User: The target is a CRM domain-containing protein: MLTGKQRAFLRSIANGIKPITQIGKEGVTDAFLKQLGDALEAREIVKVTVLENSGLDVKDCANEVAQSLRAEFVQAIGSKFTIYRKSKDKPVISIPKK

The starting antibody Fv, numbered sequentially along each chain, is: VH: QVQLQESGPGLVKPSETLSLTCTVSGFSSTSHFLHWVRQAPGKGLEWLGVIRTESNTYYNTPFTSRLTISVDTSKNQFSLKLSSVTAADTAVYYCARQSSGAFDHWGQGTLVTVSS VL: EIVLTQSPDFQSVTPKEKVTITCRASQSVDDFLHWYQQKPDQSPKLLIKQASTLLSGIPSRFSGSGSGTDFTLTINSLEAEDAATYYCQQSFSRPRTFGQGTKLEIK

A model of the two together, with the target as the first chain:
């Protein structure tokens, strides 16, 4: 569980990254979750765009995806959300201590 | 006009399976997360679980061994089955639709009594 | 699991008074906190979503504030029809959880 300090740190990183994928009409599928989980392991922090044609609420998607991947919700701004999960093998982000 | 309506038997014997159906209209059952929530007489609200698709089904921890939630998209319905019921499962059962994290529409609720 | 603790459990209130109900989360829920009103023998009714967004059709005397762990529902000038039980609910994590409820009665 992220502290407020840790979440603020991750938000500063999130502001500078581009979305790596998007959620469209098919929504949050098993294939999408597998692909995003692999990206999380490689990058630890990922941003996703929720397209209007999905019919899905951005914060609902963010929570669903984060919980399904055992990742931490970082932020949801506009049509985009960001999640974080520490890589078990090759951590690349030095998150502040609690 | 978004509507949700619970249906099913109002009386269930102990050790049997409680089975309810929620029929939705005014929206597709696949476009929103759909929830079951219950309320024991005189008590607060208890979240049971959520579904959107078979792959997006999640249960509250105490119920993981007894609860099954499923969806029938052709009928715009989703269902609840709670096995091995006891008197502690007596409650009003609600189905509800999620929007922006909140439950913006609720069914009328159906009382299920567990009694010999 | 995130525990939501409401205060007070019960309050008897004179019409026209300001009423404040609080909800404290055991850990941060960001702004994923929602408020419901439930009258006897009725389904819960969503009043406020995402901490502070008032739903269409809800009287403007209702307002919500807060983020993180501490949230407040305010009724600026209580009306008799506001006698009900009020619940907070978080959608930040699974399981979804509700506060224990706050019952308001009219004096």
């Amino acid at each position: 569980m992220l502290t407020g300090k840790q979440r603020a740190f991750l938000r500063s990183i999130a502001n500078g990254i581009k979305p790596i994928t998007q959620i469209g009409k098919e929504g949050v599928t098993d294939a999408f979750l597998k692909q995003l989980g692999d990206a999380l392991e490689a990058r630890e922090i990922v941003k996703v765009t929720v397209l209007e044609n999905s019919g899905l609420d951005v914060k609902d998607c963010a929570n669903e995806v984060a919980q399904s991947l055992r990742a931490e919700f970082v932020q949801a701004i506009g049509s985009k959300f960001t999640i974080y999960r520490k890589s078990k093998d090759k951590p690349v982000i030095s998150i502040p201590k609690k | 006009q978004v509507q949700l309506q619970e249906s099913g038997p109002g009386l269930v014997k102990p050790s049997e399976t409680l089975s309810l159906t929620c029929t939705v209209s005014g929206f597709s059952s696949t476009s929103h997360f759909l929830h079951w929530v219950r309320q024991a007489p005189g008590k607060g609200l208890e979240w049971l679980g959520v579904i959107r698709t078979e792959s997006n089904t999640y249960y509250n921890t105490p119920f993981t061994s007894r609860l099954t939630i499923s969806v029938d998209t052709s009928k715009n319905q989703f269902s609840l089955k709670l096995s091995s019921v006891t008197a502690a499962d007596t409650a009003v059962y609600y189905c509800a639709r999620q929007s922006s994290g909140a439950f913006d529409h609720w069914g009328q609720g159906t009382l299920v009594t567990v009694s010999s | 699991e995130i525990v939501l603790t409401q205060s007070p459990d019960f309050q008897s209130v004179t019409p026209k008074e300001k009423v404040t109900i609080t909800c404290r989360a055991s850990q941060s829920v960001d702004d994923f906190l929602h408020w419901y009103q439930q009258k006897p023998d009725q389904s819960p009714k969503l009043l406020i979503k995402q901490a502070s967004t008032l739903l269409s059709g809800i009287p403007s005397r209702f307002s919500g504030s807060g983020s993180g762990t501490d949230f407040t529902l305010t009724i600026n000038s209580l009306e008799a029809e506001d006698a009900a039980t009020y619940y907070c609910q978080q959608s930040f994590s699974r399981p979804r959880t509700f506060g224990q409820g706050t019952k308001l009665e009219i004096k």

Model: All structures and outcomes here are computed predictions, with no experimental check.

User: What happens with tyrosine in place of VH His32 and phenylalanine in place of VH Arg52?

Model: This variant is predicted to bind better and becomes the parent sequence. VH Arg52 hydrogen-bonds to the backbone of target Val28, whereas phenylalanine rests against target Val28 and Leu56, hydrophobic partners that plausibly suit a ring. Neither residue at VH 32 makes steady contact, though the two changes cannot be credited separately.

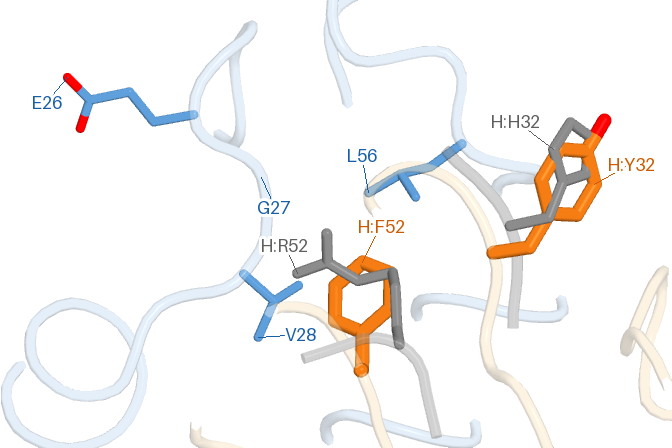
VH Tyr32 and Phe52 near target Glu26, Gly27, Val28 and Leu56, with old side chains gray, new ones orange and target residues blue. In every panel, a dashed line is a polar contact in that particular model; the text follows the consensus of the predictions, so the two can differ.

User: And lysine in place of VL Phe92?

Model: Predicted binding is unchanged, so the parent sequence stays. Lysine keeps the backbone hydrogen bond to target Gln67 and trades packing on target Met1 for a salt bridge with Glu72. The like charge of nearby target Arg7 may offset that gain.

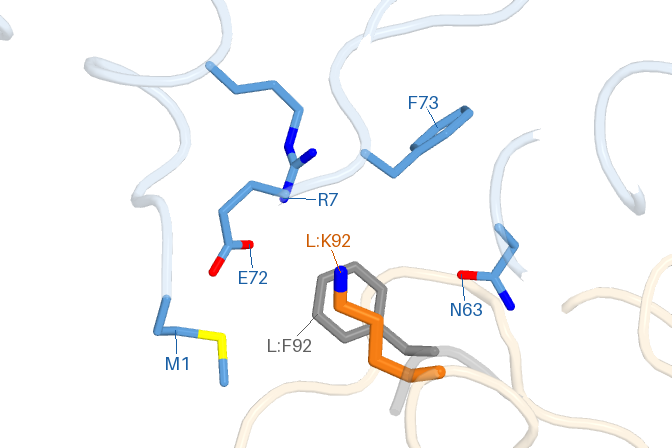
Lysine in place of VL Phe92, near target Met1, Arg7 and Glu72.

User: What about glutamate in place of VH Gln98?

Model: It is expected to reduce affinity sharply and is dropped. The glutamine hydrogen-bonds to target Asp60 and Glu64. The variant has no reliable pose, but a negative charge beside two carboxylates would probably be repelled.

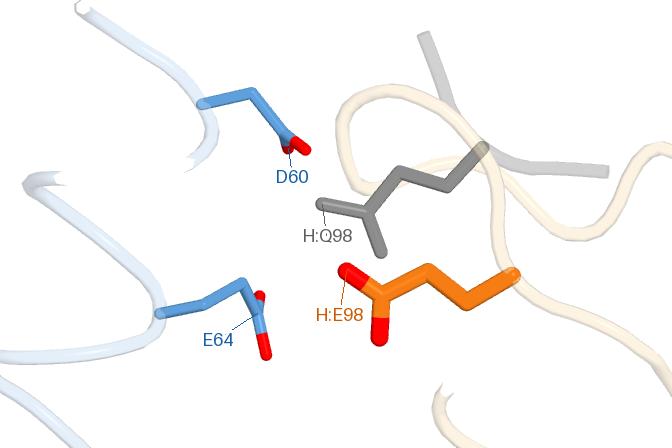
Glutamate in place of VH Gln98, with target Asp60 and Glu64.

User: How does tyrosine in place of VL Asp30 fare?

Model: The change is predicted to be harmless, but is not kept. Aspartate only grazes target Arg11 and Phe73, and tyrosine is just as loosely engaged with target Arg7 and Arg11.

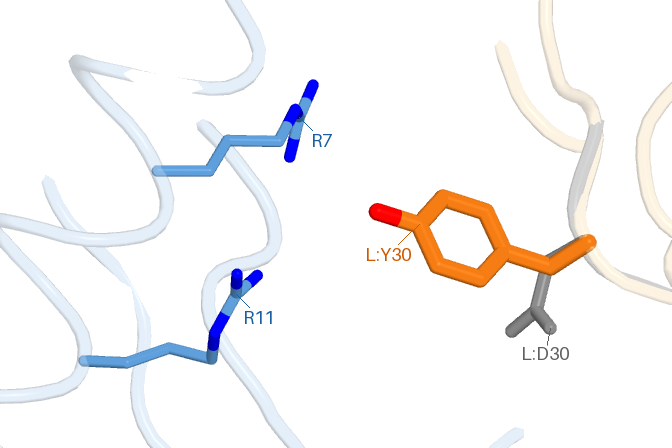
Tyrosine in place of VL Asp30 near target Arg7 and Arg11, with the old binder overlaid on the new pose.

User: What of asparagine in place of VH Gln98 with tyrosine in place of VL Phe92?

Model: The pair is predicted to bind worse and is set aside. In the parent sequence, the glutamine bonds to target Asp60 and Glu64, while the phenylalanine contacts target Met1 and Gln67. The variant cannot be placed with confidence, so its contacts offer no explanation.

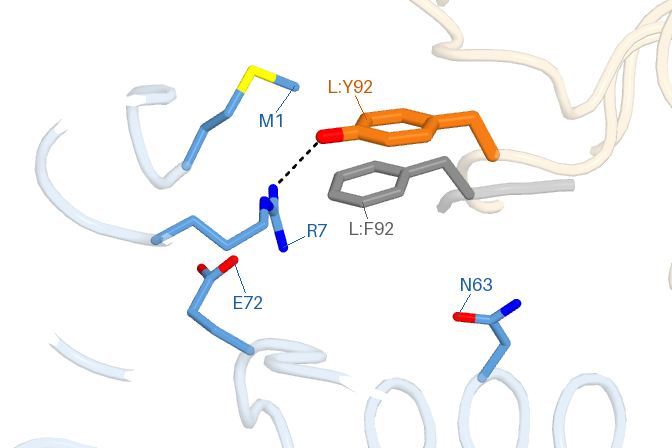
Tyrosine in place of VL Phe92, with target Met1, Arg7, Asn63 and Glu72.

User: And arginine in place of VH Gly101?

Model: This is expected to be a much weaker binder, so glycine stays. Its backbone hydrogen-bonds to target Asp60. No dependable pose emerges with arginine, suggesting that there is too little room for a long side chain, even one of complementary charge.

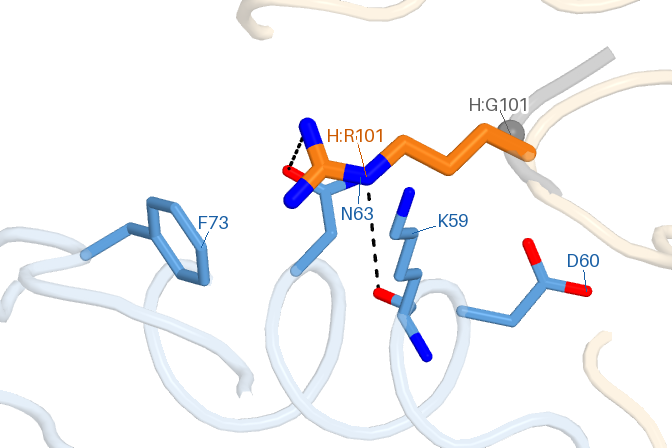
Arginine in place of VH Gly101, with target Lys59, Asp60, Asn63 and Phe73.

User: What does threonine in place of VL Ser28 do?

Model: It leaves predicted binding about the same, and the parent sequence stands. Serine brushes target Met1 and threonine brushes target Arg7, as might be expected of similar small residues at the rim.

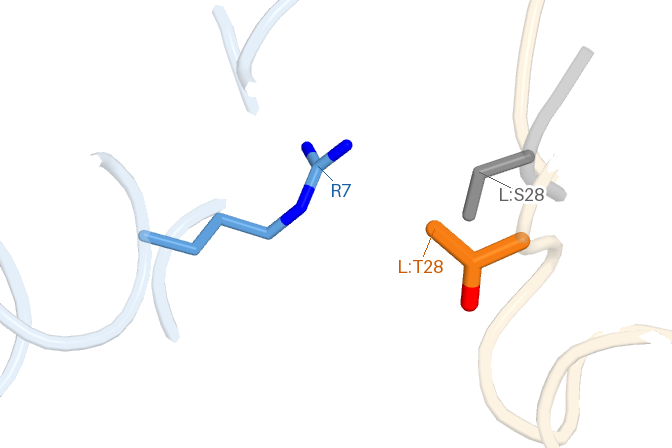
Threonine in place of VL Ser28, beside target Arg7.

User: How about valine in place of VH Ser29 with tyrosine in place of VL Phe92?

Model: Together they are predicted to be harmless, and neither is carried forward. VH 29 makes no lasting contact either way. Tyrosine preserves the contacts with target Met1 and Gln67 and adds hydrogen bonds to target Arg7 and Glu72. These may merely replace bonds to water.

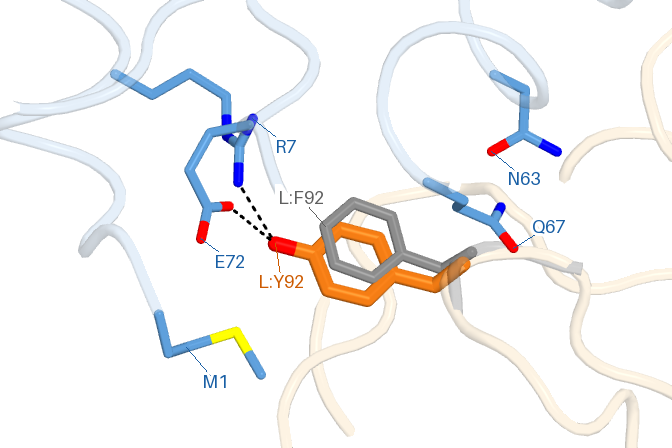
Tyrosine in place of VL Phe92, among target Met1, Arg7, Gln67 and Glu72.

User: And asparagine in place of VH Gln98 alone?

Model: Affinity is expected to stay level, and glutamine remains. The shorter amide loses the hydrogen bond to target Asp60 but keeps the one to Glu64, so a neutral hydrogen-bonding group may suffice. The contacts do not explain why pairing it with VL Tyr92 is predicted to be harmful.

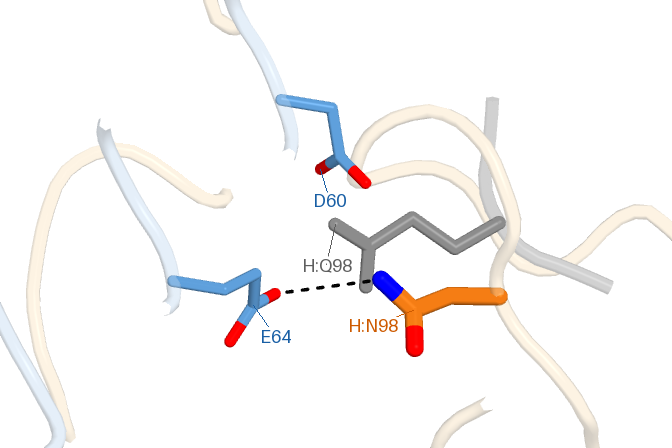
Asparagine in place of VH Gln98, with target Asp60 and Glu64.

User: What follows from serine in place of VL Arg94?

Model: Predicted binding is reduced, so arginine is retained. It forms a salt bridge with target Glu64, lies against Gln67 and hydrogen-bonds to Ser68. Serine bonds only to target Gln67, apparently lacking the reach and charge to engage more of that helix.

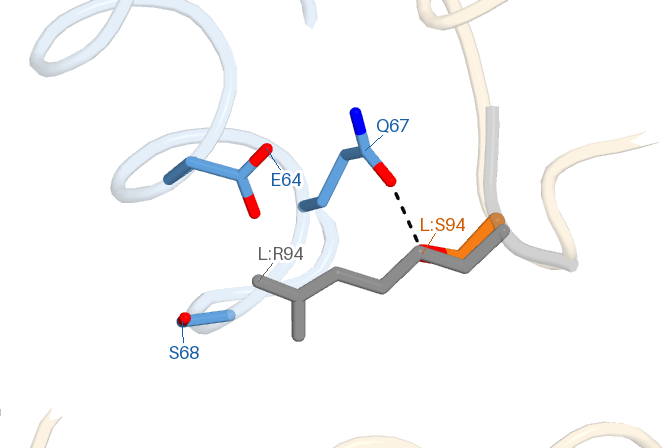
Serine in place of VL Arg94, with target Glu64, Gln67 and Ser68.

User: And glycine in place of VL Ser91?

Model: This change is predicted to be helpful and joins the parent sequence. Both residues bond to target Asn63 through their backbone. Elsewhere, VH Phe33 and Ser100 gain contacts with target Asp60, and VL Asp30 gains a salt bridge with target Arg11. Removing the side chain may let neighboring loops settle closer.

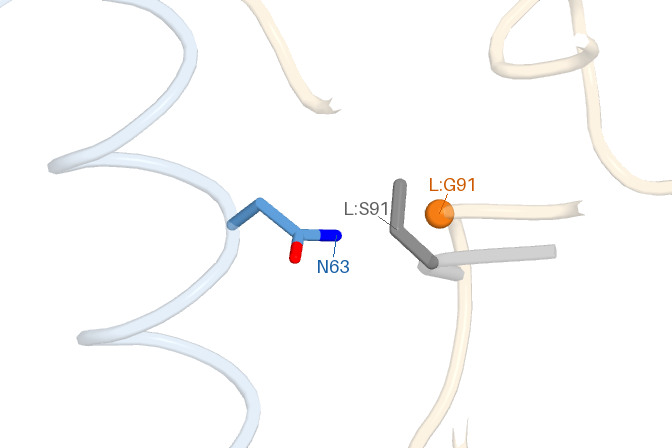
Glycine in place of VL Ser91, beside target Asn63.

User: What about glycine in place of VH Thr53?

Model: It is expected to enhance affinity and is carried forward. Threonine has no steady contact, while glycine skims target Val28, Thr29 and Asp30, and the pose shifts. VH Ser31 now bonds to the backbone of target Lys25, VH Tyr32 meets target Leu56, and VH Phe33 moves from target Asp60 to Val28. VH Phe52 loses target Leu56, and VH Ser100 loses its bond to target Asp57. A more flexible loop may allow this reseating.

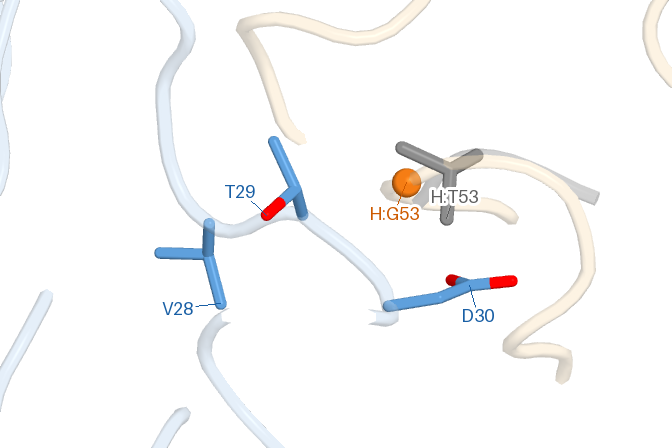
Glycine in place of VH Thr53 near target Val28, Thr29 and Asp30, with the old binder overlaid on the new pose.

User: How do methionine in place of VH Gln98 and serine in place of VL Asp31 fare?

Model: The variant is predicted to bind far worse and is discarded. Methionine only lightly touches target Asp60 and Glu64, where glutamine makes hydrogen bonds, and serine gives up the salt bridge with target Lys59. Either loss, or both, could be responsible.

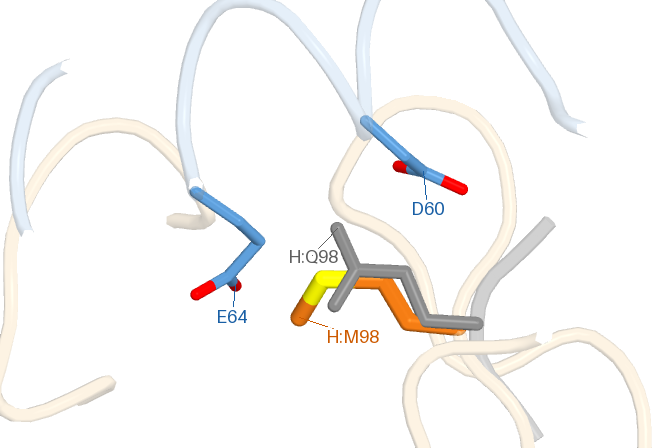
Methionine in place of VH Gln98 near target Asp60 and Glu64, with the old binder overlaid on the new pose.

User: And glycine in place of VH Phe33 with methionine in place of VL Asp31?

Model: Predicted binding is greatly reduced, and neither change is kept. There is no trustworthy pose, but glycine removes a ring that sits against target Val28, Leu56 and Glu64, and methionine cannot form the salt bridge with target Lys59. Their separate costs are unknown.

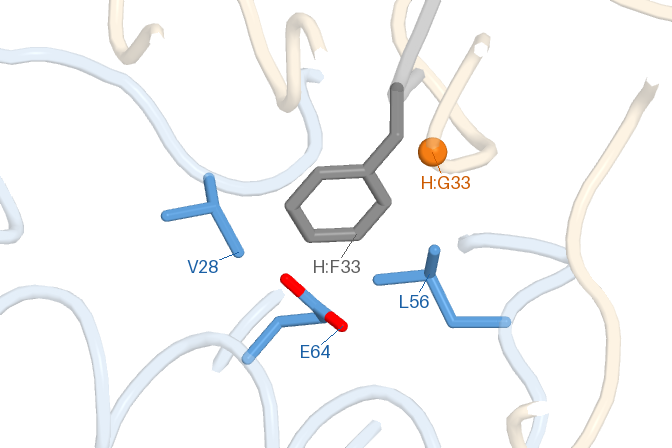
Glycine in place of VH Phe33, with target Val28, Leu56 and Glu64.

User: What does lysine in place of VH Gly101 do?

Model: It is predicted to be very harmful, so glycine, now in light contact with target Asp60, stays. As with arginine, the pose is uncertain, and crowding or lost backbone flexibility is a plausible cause.

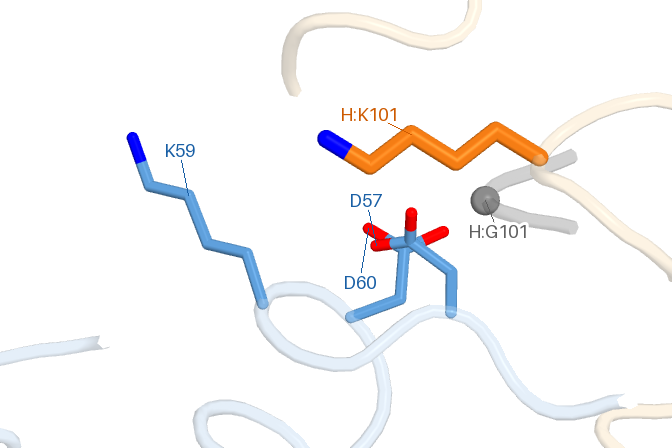
Lysine in place of VH Gly101, with target Asp57, Lys59 and Asp60.

User: How about glutamine in place of VL Phe32?

Model: Predicted binding is essentially unchanged, and the parent sequence holds. The ring lies against target Lys59, Asp60 and Asn63, while glutamine finds no stable partner, and the backbone bonds from VL Gly91 and Phe92 to target Asn63 disappear. New packing of VH Phe33 against target Asp60 and Cys61 may compensate.

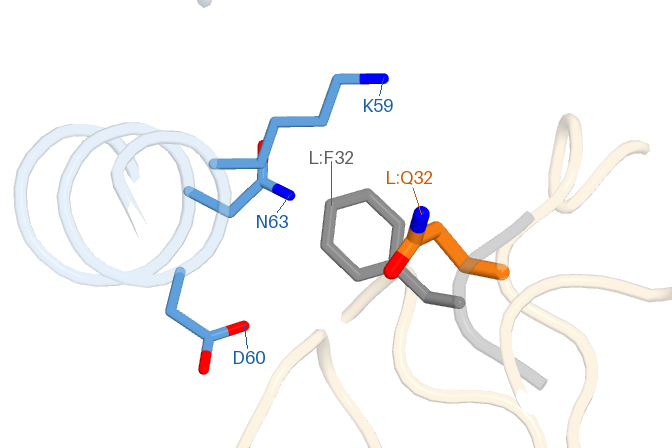
Glutamine in place of VL Phe32, with target Lys59, Asp60 and Asn63.

User: And glycine in place of VL Asp30 with isoleucine in place of VL Asp31?

Model: This variant is expected to be a far weaker binder and is not adopted. Both aspartates form salt bridges with target Lys59 in the parent sequence. Losing that charge pairing is a likely cause, though no reliable pose confirms it.

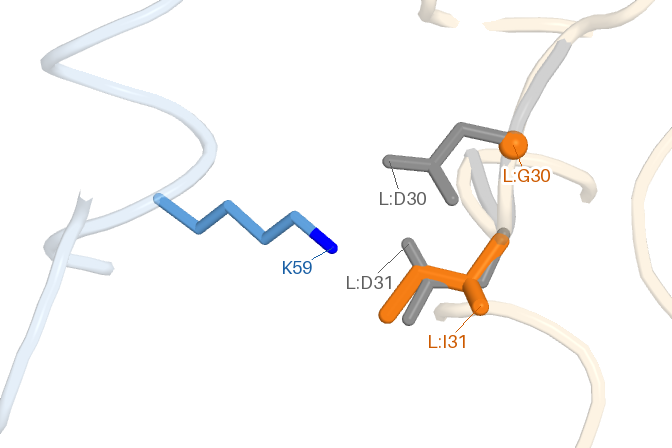
Glycine and isoleucine in place of VL Asp30 and Asp31 near target Lys59, with the variant overlaid on the earlier pose.

User: Which design comes out best overall?

Model: The one carrying VH Tyr32, Phe52 and Gly53 with VL Gly91, which has a confidently modelled interface and is predicted to bind far better than the start: VH: QVQLQESGPGLVKPSETLSLTCTVSGFSSTSYFLHWVRQAPGKGLEWLGVIFGESNTYYNTPFTSRLTISVDTSKNQFSLKLSSVTAADTAVYYCARQSSGAFDHWGQGTLVTVSS VL: EIVLTQSPDFQSVTPKEKVTITCRASQSVDDFLHWYQQKPDQSPKLLIKQASTLLSGIPSRFSGSGSGTDFTLTINSLEAEDAATYYCQQGFSRPRTFGQGTKLEIK

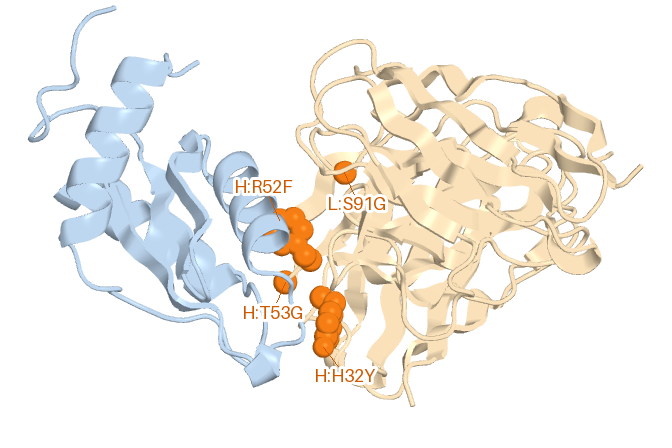
The whole final complex, with the target pale blue, the binder pale orange and side chains that differ from the start as orange spheres.

User: What does this target want from a binder?

Model: The predictions favor complementing the charged helix that includes target Lys59 to Ser68. That means a neutral amide at VH 98 facing target Asp60 and Glu64, and arginine at VL 94 reaching target Glu64, which VL Arg96 also pairs with. Aspartates at VL 30 and 31 appear to suit target Lys59, although VL 31 is only changed alongside other positions and VL 30 tolerates tyrosine in an earlier parent sequence.

Beside that helix, they favor aromatic rings at VH 32, 33 and 52 over target Val28, Leu33 and Leu56, with glycine at VH 53 and VL 91, perhaps to let the loops fit. VL 28, 32 and 92 accept the alternatives tried singly, with no predicted gain. The changes to avoid are a negative charge at VH 98, long basic side chains at VH 101, serine at VL 94, and combinations that remove VL Asp31.